User: The target is a PhoU domain-containing protein from Bacillaceae.

Target sequence: MQGEEKLIKALYLCGEDCSSTAIEAFAAANAGEIELAHKKLKEADDSYNCGRAIQLSIIKDTDGKGYREKVLAENYLLLAMNMNNMVREYVRSL

Starting nanobody, numbered sequentially along the chain: QVQLVESGGGLVQAGGSLRLSCAASGSIFSSSAIGWYRQAPGKQRELVAAIVTSRSTLYADSVKGRFTLSRDNAKNTVYLQMNSLKPEDTAVYYCNVGFGSSYWGQGTQVTVSS

Folding the sequences together gives this model.
Amino acid sequence: MQGEEKLIKALYLCGEDCSSTAIEAFAAANAGEIELAHKKLKEADDSYNCGRAIQLSIIKDTDGKGYREKVLAENYLLLAMNMNNMVREYVRSL
Amino acid sequence: QVQLVESGGGLVQAGGSLRLSCAASGSIFSSSAIGWYRQAPGKQRELVAAIVTSRSTLYADSVKGRFTLSRDNAKNTVYLQMNSLKPEDTAVYYCNVGFGSSYWGQGTQVTVSS
């Protein structure tokens, strides 16, 4: 299903963007740019929230065919948010 | 109070170009995925292009390379530049947020003649 494939790809993109932006926030904090770090943490949160909305849409319409790919993408998104949360706590500790 | 207003549709010959506009309220524009969908008579509504995050954009395979999605944050507007139009692109085009989770508007008709 082309539509479902694009939704799963969008879910992966949200996870990639969340985690890469969180890493940038970590680097900004280490460079002393705390305001930039917070801006990037917010951007990472937005990427995660977009992924959550996609996840809920796929659950309603999923056949068994893409189930494994959906679960992998969902786990990827979860791990990205966990990374963002860890970076947030690091930044707060400064 | 999410309001999305589509405009820019029309009649164009095959090979021509059109630019669609989607004007959104400021609060939802910067924090939401915004995409274009289309529905031809007798077909299901399909995703055409979407800004997924601040960094990532998706296109349907059928329009990739011909359509370009862009965002103007100062105007709270998303544009869909449609080039090399084909009769198969004829449809009512809609914009929406959250991958179809908001209200669907009236849309804007795009008709491509051969």
């Amino acid at each position: 299903m082309q539509g479902e494939e694009k939704l799963i790809k969008a879910l992966y993109l949200c996870g990639e963007d969340c985690s890469s932006t969180a890493i940038e926030a970590f680097a900004a904090a280490n460079a002393g740019e705390i305001e930039l770090a917070h801006k990037k943490l917010k951007e990472a949160d937005d990427s995660y929230n977009c992924g959550r909305a996609i996840q809920l849409s796929i659950i309603k319409d999923t056949d068994g065919k893409g189930y494994r790919e959906k679960v992998l993408a969902e786990n990827y998104l979860l791990l990205a948010m966990n990374m963002n949360n860890m970076v947030r706590e690091y930044v707060r500790s400064l | 109070q999410v309001q999305l207003v589509e405009s820019g549709g029309g009649l164009v010959q095959a090979g021509g170009s059109l630019r669609l506009s989607c004007a959104a309220s400021g609060s939802i524009f910067s924090s939401s995925a915004i995409g274009w969908y289309r529905q031809a008579p007798g077909k299901q509504r399909e995703l055409v292009a979407a800004i997924v995050t601040s960094r990532s954009t998706l296109y349907a395979d059928s329009v990739k390379g011909r359509f370009t999605l862009s965002r103007d944050n100062a105007k709270n507007t998303v544009y869909l530049q449609m080039n090399s139009l084909k009769p198969e692109d004829t449809a009512v085009y809609y914009c929406n947020v959250g991958f179809g989770s908001s209200y669907w508007g009236q849309g804007t008709q795009v008709t491509v003649s051969s």

All structures and binding outcomes here come from computation, not measurement.

What does V52M do in the first round?

Expert: The variant is predicted to bind far more weakly, so the starting design remains the current lead. Val52 in the binder's CDR2 rests against the target's Ala10, while methionine yields no reliable binding pose. A longer side chain probably lacks room so close to the helix.

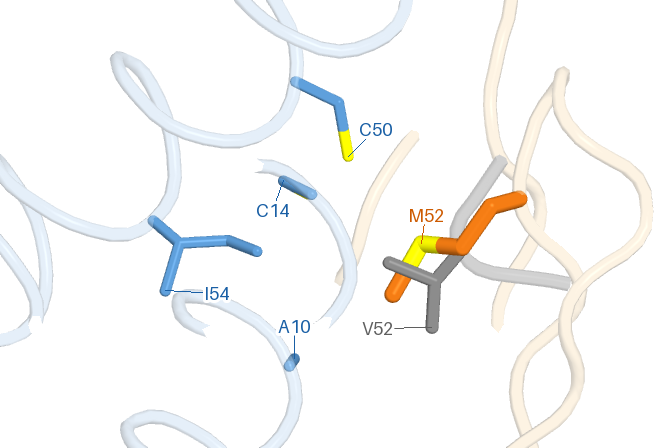
V52M is overlaid on the earlier pose near Ala10, Cys14, Cys50 and Ile54, with the old side chain gray, the new one orange and target residues blue. Throughout, dashed lines are the polar contacts of just the one model drawn; the discussion ignores those that don't recur across predictions.

User: What about F99M, in CDR3?

Expert: It is predicted to bind far more tightly and becomes the current lead. Phenylalanine lies against the target's Leu7, Ala10 and Ile54. Methionine keeps Leu7 and Ile54, and the binder's Ser31 gains contact with the target's Asp46. A flexible hydrophobic chain may fit this nonpolar patch better than a rigid ring.

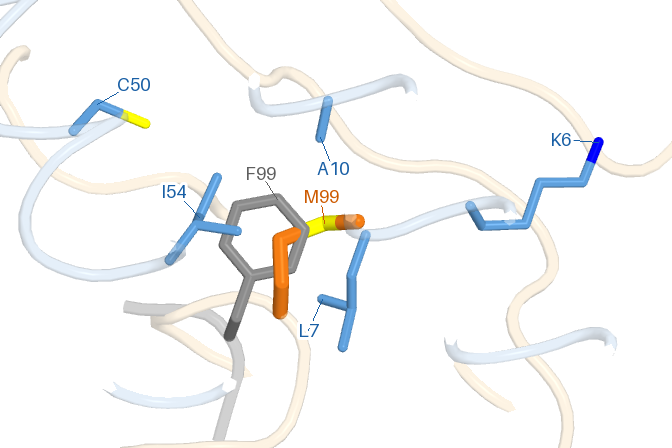
F99M is shown with target residues Leu7, Ala10 and Ile54.

User: And adding G98D/S101D?

Expert: That pair is predicted to bind more weakly and is dropped. Unlike glycine, the binder's Asp98 meets the target's Ala53 and forms a backbone hydrogen bond to Ser57, while position 101 loses its faint touch on Ser57. The binder's Ala33 gains the target's Ile54, but Met99 trades Ile54 for Lys6 and Ala10, and Ser31 leaves Asp46. Those losses may outweigh the gains.

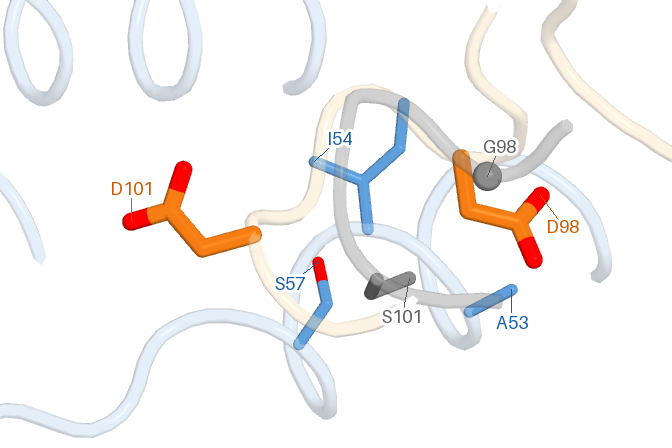
G98D/S101D is shown with target residues Ala53, Ile54 and Ser57.

User: How does S32R/G98D compare?

Expert: Tighter binding is predicted, and both substitutions join the current lead. The binder's Asp98 now lies against the target's Ala53 and Ile54, again with the backbone bond to Ser57. Met99 adds Lys6 and Ala10 without giving up Ile54. In CDR1, Arg32 only grazes the target's Cys50 and Ala53, where serine grazed Cys50. Neither substitution appears alone, so the credit belongs to the pair.

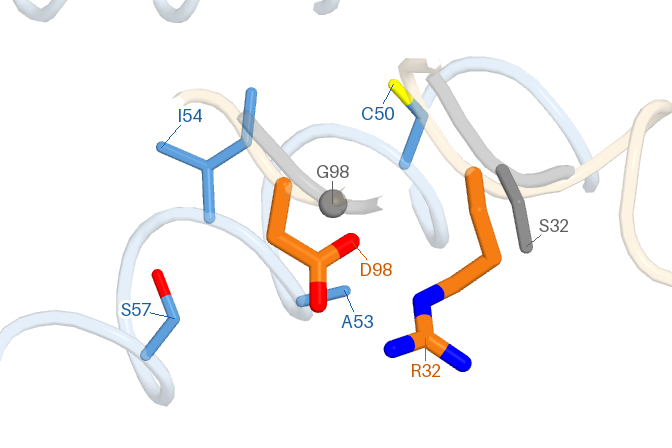
S32R/G98D is shown with target residues Cys50, Ala53, Ile54 and Ser57.

User: What happens with A33F/S56D?

Expert: This variant is predicted to bind much more weakly, with no dependable pose, and is discarded. In the current lead, the binder's Ala33 brushes the target's Cys50 and Ile54, while Ser56 sits against Leu13 and hydrogen bonds to Asp17. Phenylalanine could crowd the first site, and aspartate could repel Asp17 at the second. Either might be responsible.

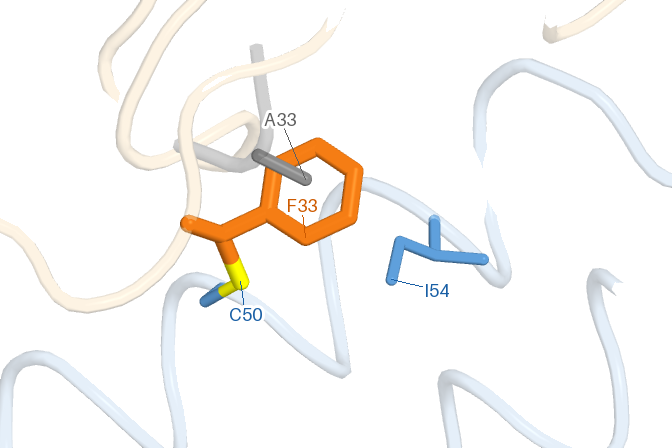
A33F is shown with target residues Cys50 and Ile54.

User: What does S30L/S31E do in CDR1?

Expert: It is predicted to bind about as tightly, so the current lead stays. The binder's Leu30 loses serine's hydrogen bond to the target's Asp46. Glu31 keeps the Asp46 contact and the backbone bond to Cys50, and adds contact with Asn49 and a salt bridge to Lys42. It also puts negative charge beside Asp46, so gains and costs may cancel.

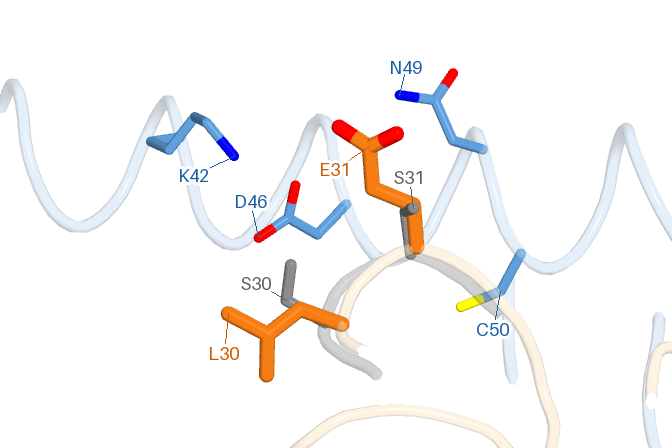
S30L/S31E is shown with target residues Lys42, Asp46, Asn49 and Cys50.

User: And S101D by itself?

Expert: Predicted binding is essentially unchanged, and the substitution is not kept in this round. Neither serine nor aspartate at this CDR3 position makes steady contact with the target, which probably explains the indifference.

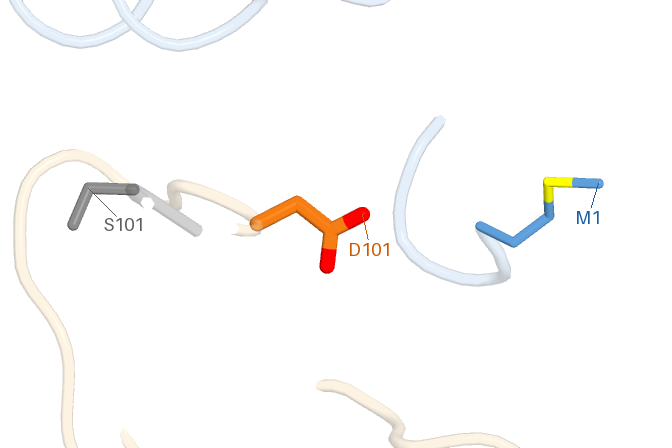
S101D is shown near the target's Met1, with the old binder overlaid on the new pose.

User: How does S31T/S56R fare?

Expert: It is set aside, being predicted to bind far more weakly. The binder's Thr31 still meets the target's Asp46 but lacks the backbone bond to Cys50. Arg56 keeps Leu13 and replaces serine's hydrogen bond with salt bridges to the target's Glu16 and Asp17. Its CDR2 neighbours lose ground, however: Thr53 leaves the target's Ser47, Ser54 loses its hydrogen bond to Glu43, and Arg55 no longer lies against Thr21. The new charge pairs seem to come at the expense of the loop's fit.

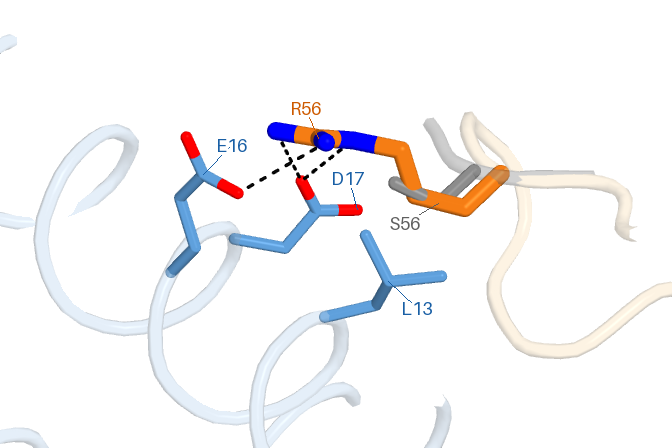
S56R is shown with target residues Leu13, Glu16 and Asp17.

User: What about A33P/S101D?

Expert: The pair is predicted to bind more tightly, and both are carried into the current lead. Where alanine only brushed the target's Cys50 and Ile54, the binder's Pro33 settles against them. Asp101 merely grazes the target's Ile59. Since S101D alone made little difference on the same design, proline is the likelier contributor. Its compact ring may fill a small gap and stiffen CDR1.

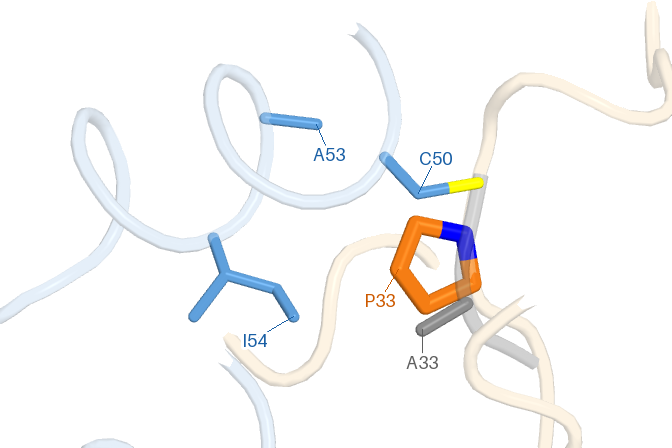
A33P is shown with target residues Cys50, Ala53 and Ile54.

User: What comes of P33R/R55G?

Expert: Much weaker binding is predicted, no credible pose emerges, and the current lead holds. Arginine puts a long, charged chain where the binder's Pro33 fits against the target's Cys50 and Ile54. Glycine removes the binder's Arg55 side chain, which hydrogen bonds to the target's Thr21 and forms salt bridges with Glu24 and Glu43, despite the nearby positive Lys40. Both changes are plausible causes.

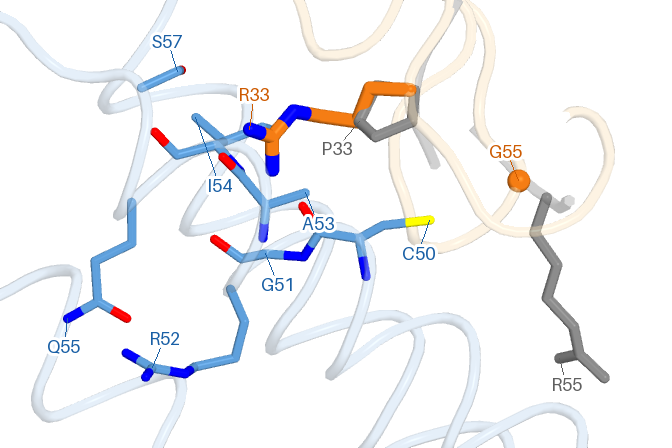
P33R/R55G is overlaid on the earlier pose near target residues Cys50, Ala53, Ile54 and Ser57.

User: And D98T/M99Y?

Expert: This variant is predicted to bind more weakly and is not kept. The binder's Thr98 retains the backbone bond to the target's Ser57 but leaves Ala53. Tyr99 abandons methionine's patch of Leu7, Ala10 and Ile54, meeting Ala53 and bonding to Ser57 through the backbone instead. The binder's Asp61 gains a salt bridge to the target's Lys6, while Ser31 loses its backbone bond to Cys50. Vacating the hydrophobic patch is a likely cost.

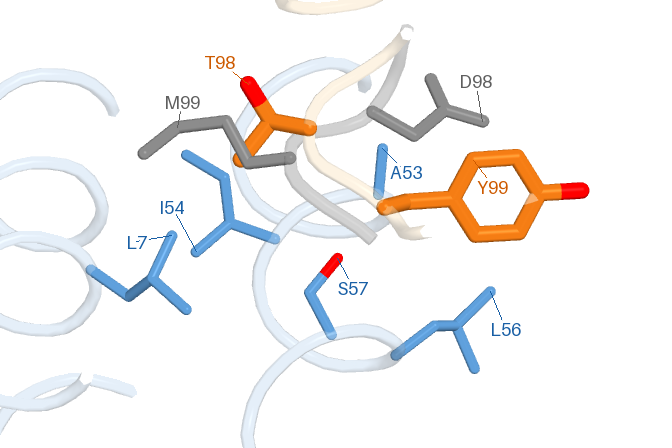
D98T/M99Y is shown near target residues Leu7, Ala53, Ile54 and Ser57, with the old binder overlaid on the new pose.

User: What does D98I do?

Expert: On its own it is predicted to bind far more weakly, so aspartate stays. The binder's Ile98 loses the target's Ala53 and the backbone bond to Ser57, only skimming Leu7 and Ser57. Met99 comes away from the target's Leu7 and Ala10, and Ser31 loses its bond to Cys50, although Arg55 gains contact with Asp17. The branched side chain may reshape CDR3 and unseat its neighbour.

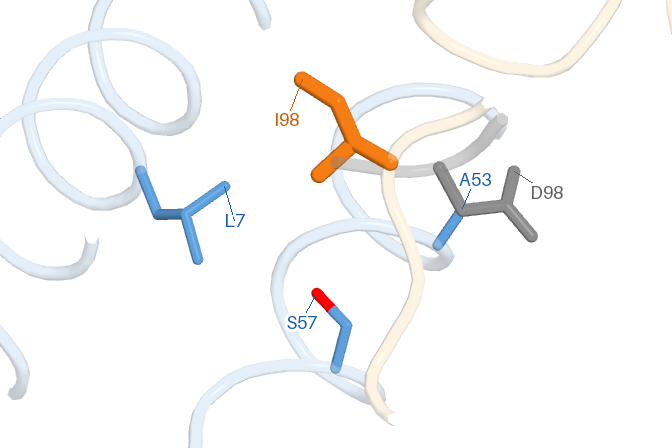
D98I is shown with target residues Leu7, Ala53 and Ser57.

User: How about S30K/M99Q?

Expert: The pair is predicted to bind much more weakly and is dropped. The binder's Lys30 loses serine's hydrogen bond to the target's Asp46 and forms no salt bridge in return. Gln99 keeps the target's Leu7 and Ile54 but loses Ala10. Elsewhere, the binder's Leu47 leaves the target's Lys6, while Pro33 gains Ala53, Arg55 gains Asp17 and Asp61 pairs with Lys6. A polar amide probably suits the hydrophobic patch poorly, though Lys30 may share the blame.

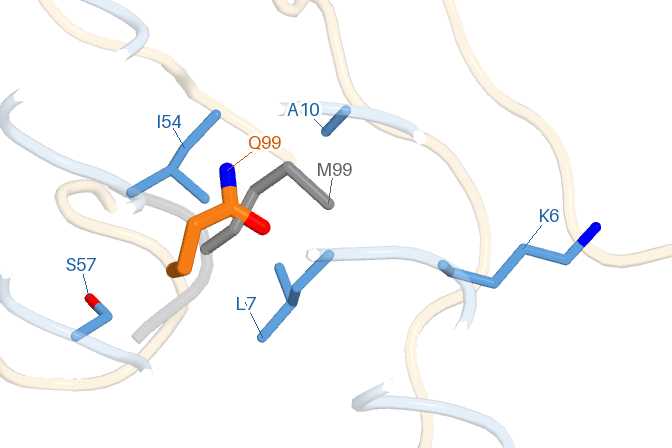
M99Q is shown with target residues Leu7, Ala10 and Ile54.

User: What happens with S56Y?

Expert: Weaker binding is predicted, leaving the current lead in place. The binder's Tyr56 spreads over the target's Leu13, Glu16 and Asp17 but lacks serine's hydrogen bond to Asp17. Next door, Arg55 forms a salt bridge with Asp17 while giving up the one with Glu43 and its close fit against Thr21. The ring's bulk appears to disturb that arrangement.

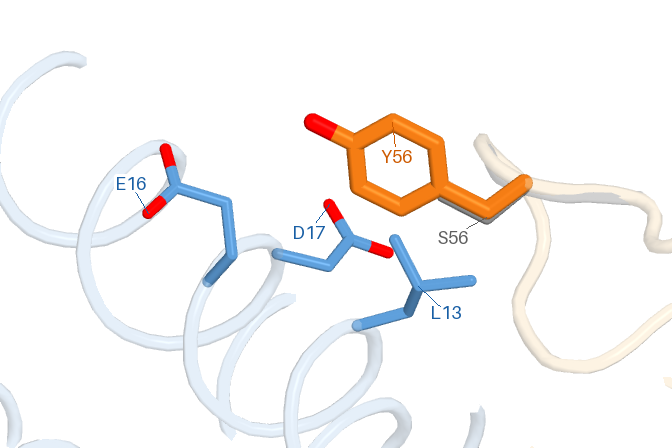
S56Y is shown with target residues Leu13, Glu16 and Asp17.

User: And S56N/Y59F?

Expert: It is predicted to bind more weakly, and neither substitution is retained. The binder's Asn56 keeps both the target's Leu13 and the hydrogen bond to Asp17, and presses closer to Asp17. Phe59 grazes the target's Lys6 as tyrosine did. The one evident loss is farther off, the backbone bond between the binder's Ser31 and the target's Cys50, so the local contacts do not explain the result.

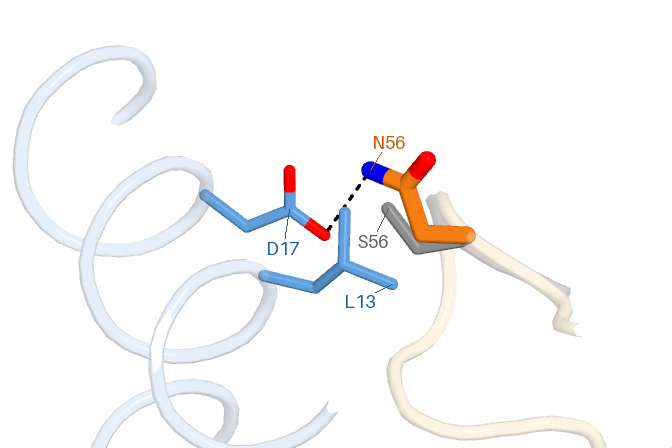
S56N is shown with target residues Leu13 and Asp17.

User: What does S56R do alone?

Expert: This variant is predicted to bind more weakly, so serine stays. The binder's Arg56 lies along the target's Leu13, Glu16 and Asp17 and forms salt bridges with both acids, replacing serine's hydrogen bond. Opposite charges do not guarantee a gain. Every replacement here is larger than serine and appears in a design predicted to be weaker, which suggests that small size matters.

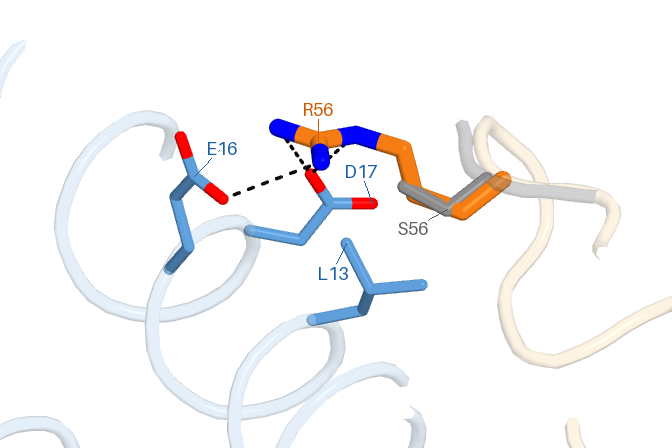
S56R is shown with target residues Leu13, Glu16 and Asp17.

User: How does R55Q/D98E turn out?

Expert: It is predicted to bind far more weakly and is discarded. The binder's Gln55 keeps the hydrogen bond to the target's Thr21 and touches Asp17, but cannot form arginine's salt bridges with Glu24 and Glu43. Glu98 preserves aspartate's contacts with the target's Ala53 and Ser57. The missing positive charge is therefore the likelier cause, though the pair does not isolate it.

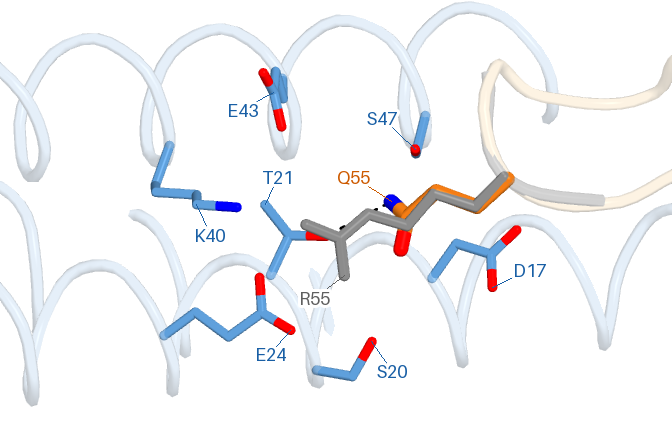
R55Q is shown with target residues Asp17, Thr21, Glu24, Lys40 and Glu43.

User: What about S30N/D98K?

Expert: The current lead stays, as this pair is predicted to bind more weakly. The binder's Asn30 only brushes the target's Asp46 and Cys50, without serine's hydrogen bond. Lys98 keeps the backbone bond to the target's Ser57, which needs no particular side chain, but loses Ala53. Either loss could contribute.

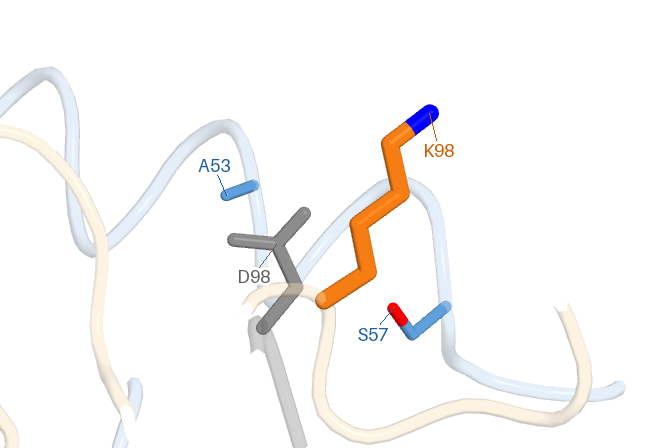
D98K is shown with target residues Ala53 and Ser57.

User: And Y59W?

Expert: It is predicted to bind about as tightly and is not adopted. The binder's Tyr59 grazes the target's Lys6, whereas Trp59 makes a backbone hydrogen bond to it. The ring itself seems to contribute little to the interface.

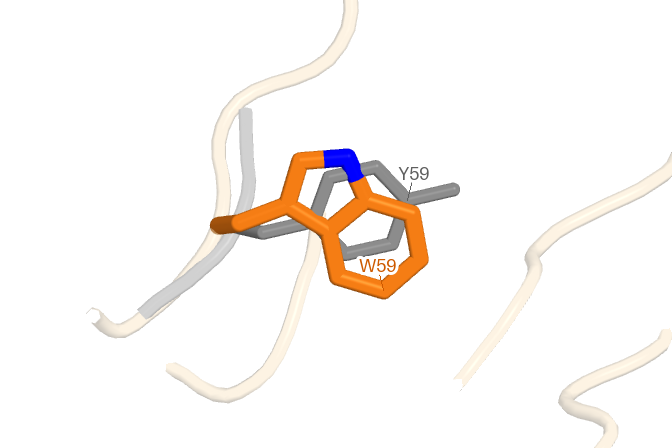
Y59W is shown with no target residue close enough to be drawn.

User: Which design is best overall?

Expert: The one from round nine, carrying S32R/A33P/G98D/F99M/S101D. It has a confidently modelled interface and is predicted to bind far more tightly than the starting nanobody.

Final sequence: QVQLVESGGGLVQAGGSLRLSCAASGSIFSSRPIGWYRQAPGKQRELVAAIVTSRSTLYADSVKGRFTLSRDNAKNTVYLQMNSLKPEDTAVYYCNVDMGDSYWGQGTQVTVSS

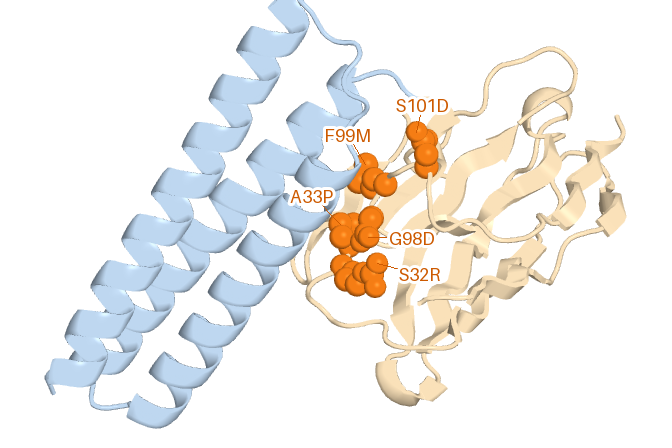
The final complex shows the target in pale blue and the binder in pale orange, with side chains that differ from the start as orange spheres.

User: What does this target want from a binder?

Expert: The predictions favor closely fitting nonpolar side chains on its helices: flexible Met99 against the target's Leu7, Ala10 and Ile54, compact Pro33 against Cys50 and Ile54, and Val52 against Ala10. The binder's Leu47 and Leu58 add contact around the target's Lys6. They also favor Asp98, which meets Ala53 and bonds to Ser57 through the backbone.

On the acidic side of the site, they favor small hydroxyl side chains and one long positive one. The binder's Thr53 and Ser56 hydrogen bond to the target's Asp17, Ser54 to Glu43 and Ser30 to Asp46, while Arg55 reaches Glu24 and Glu43. Ser31 adds a backbone bond to Cys50. Positions 59 and 101 look more tolerant.

The predictions argue against methionine at 52, larger residues at 56, isoleucine at 98 and phenylalanine at 99. Less certainly, because the evidence comes from paired substitutions, they disfavor bulk at 33, loss of the positive charge at 55, and tyrosine or glutamine at 99.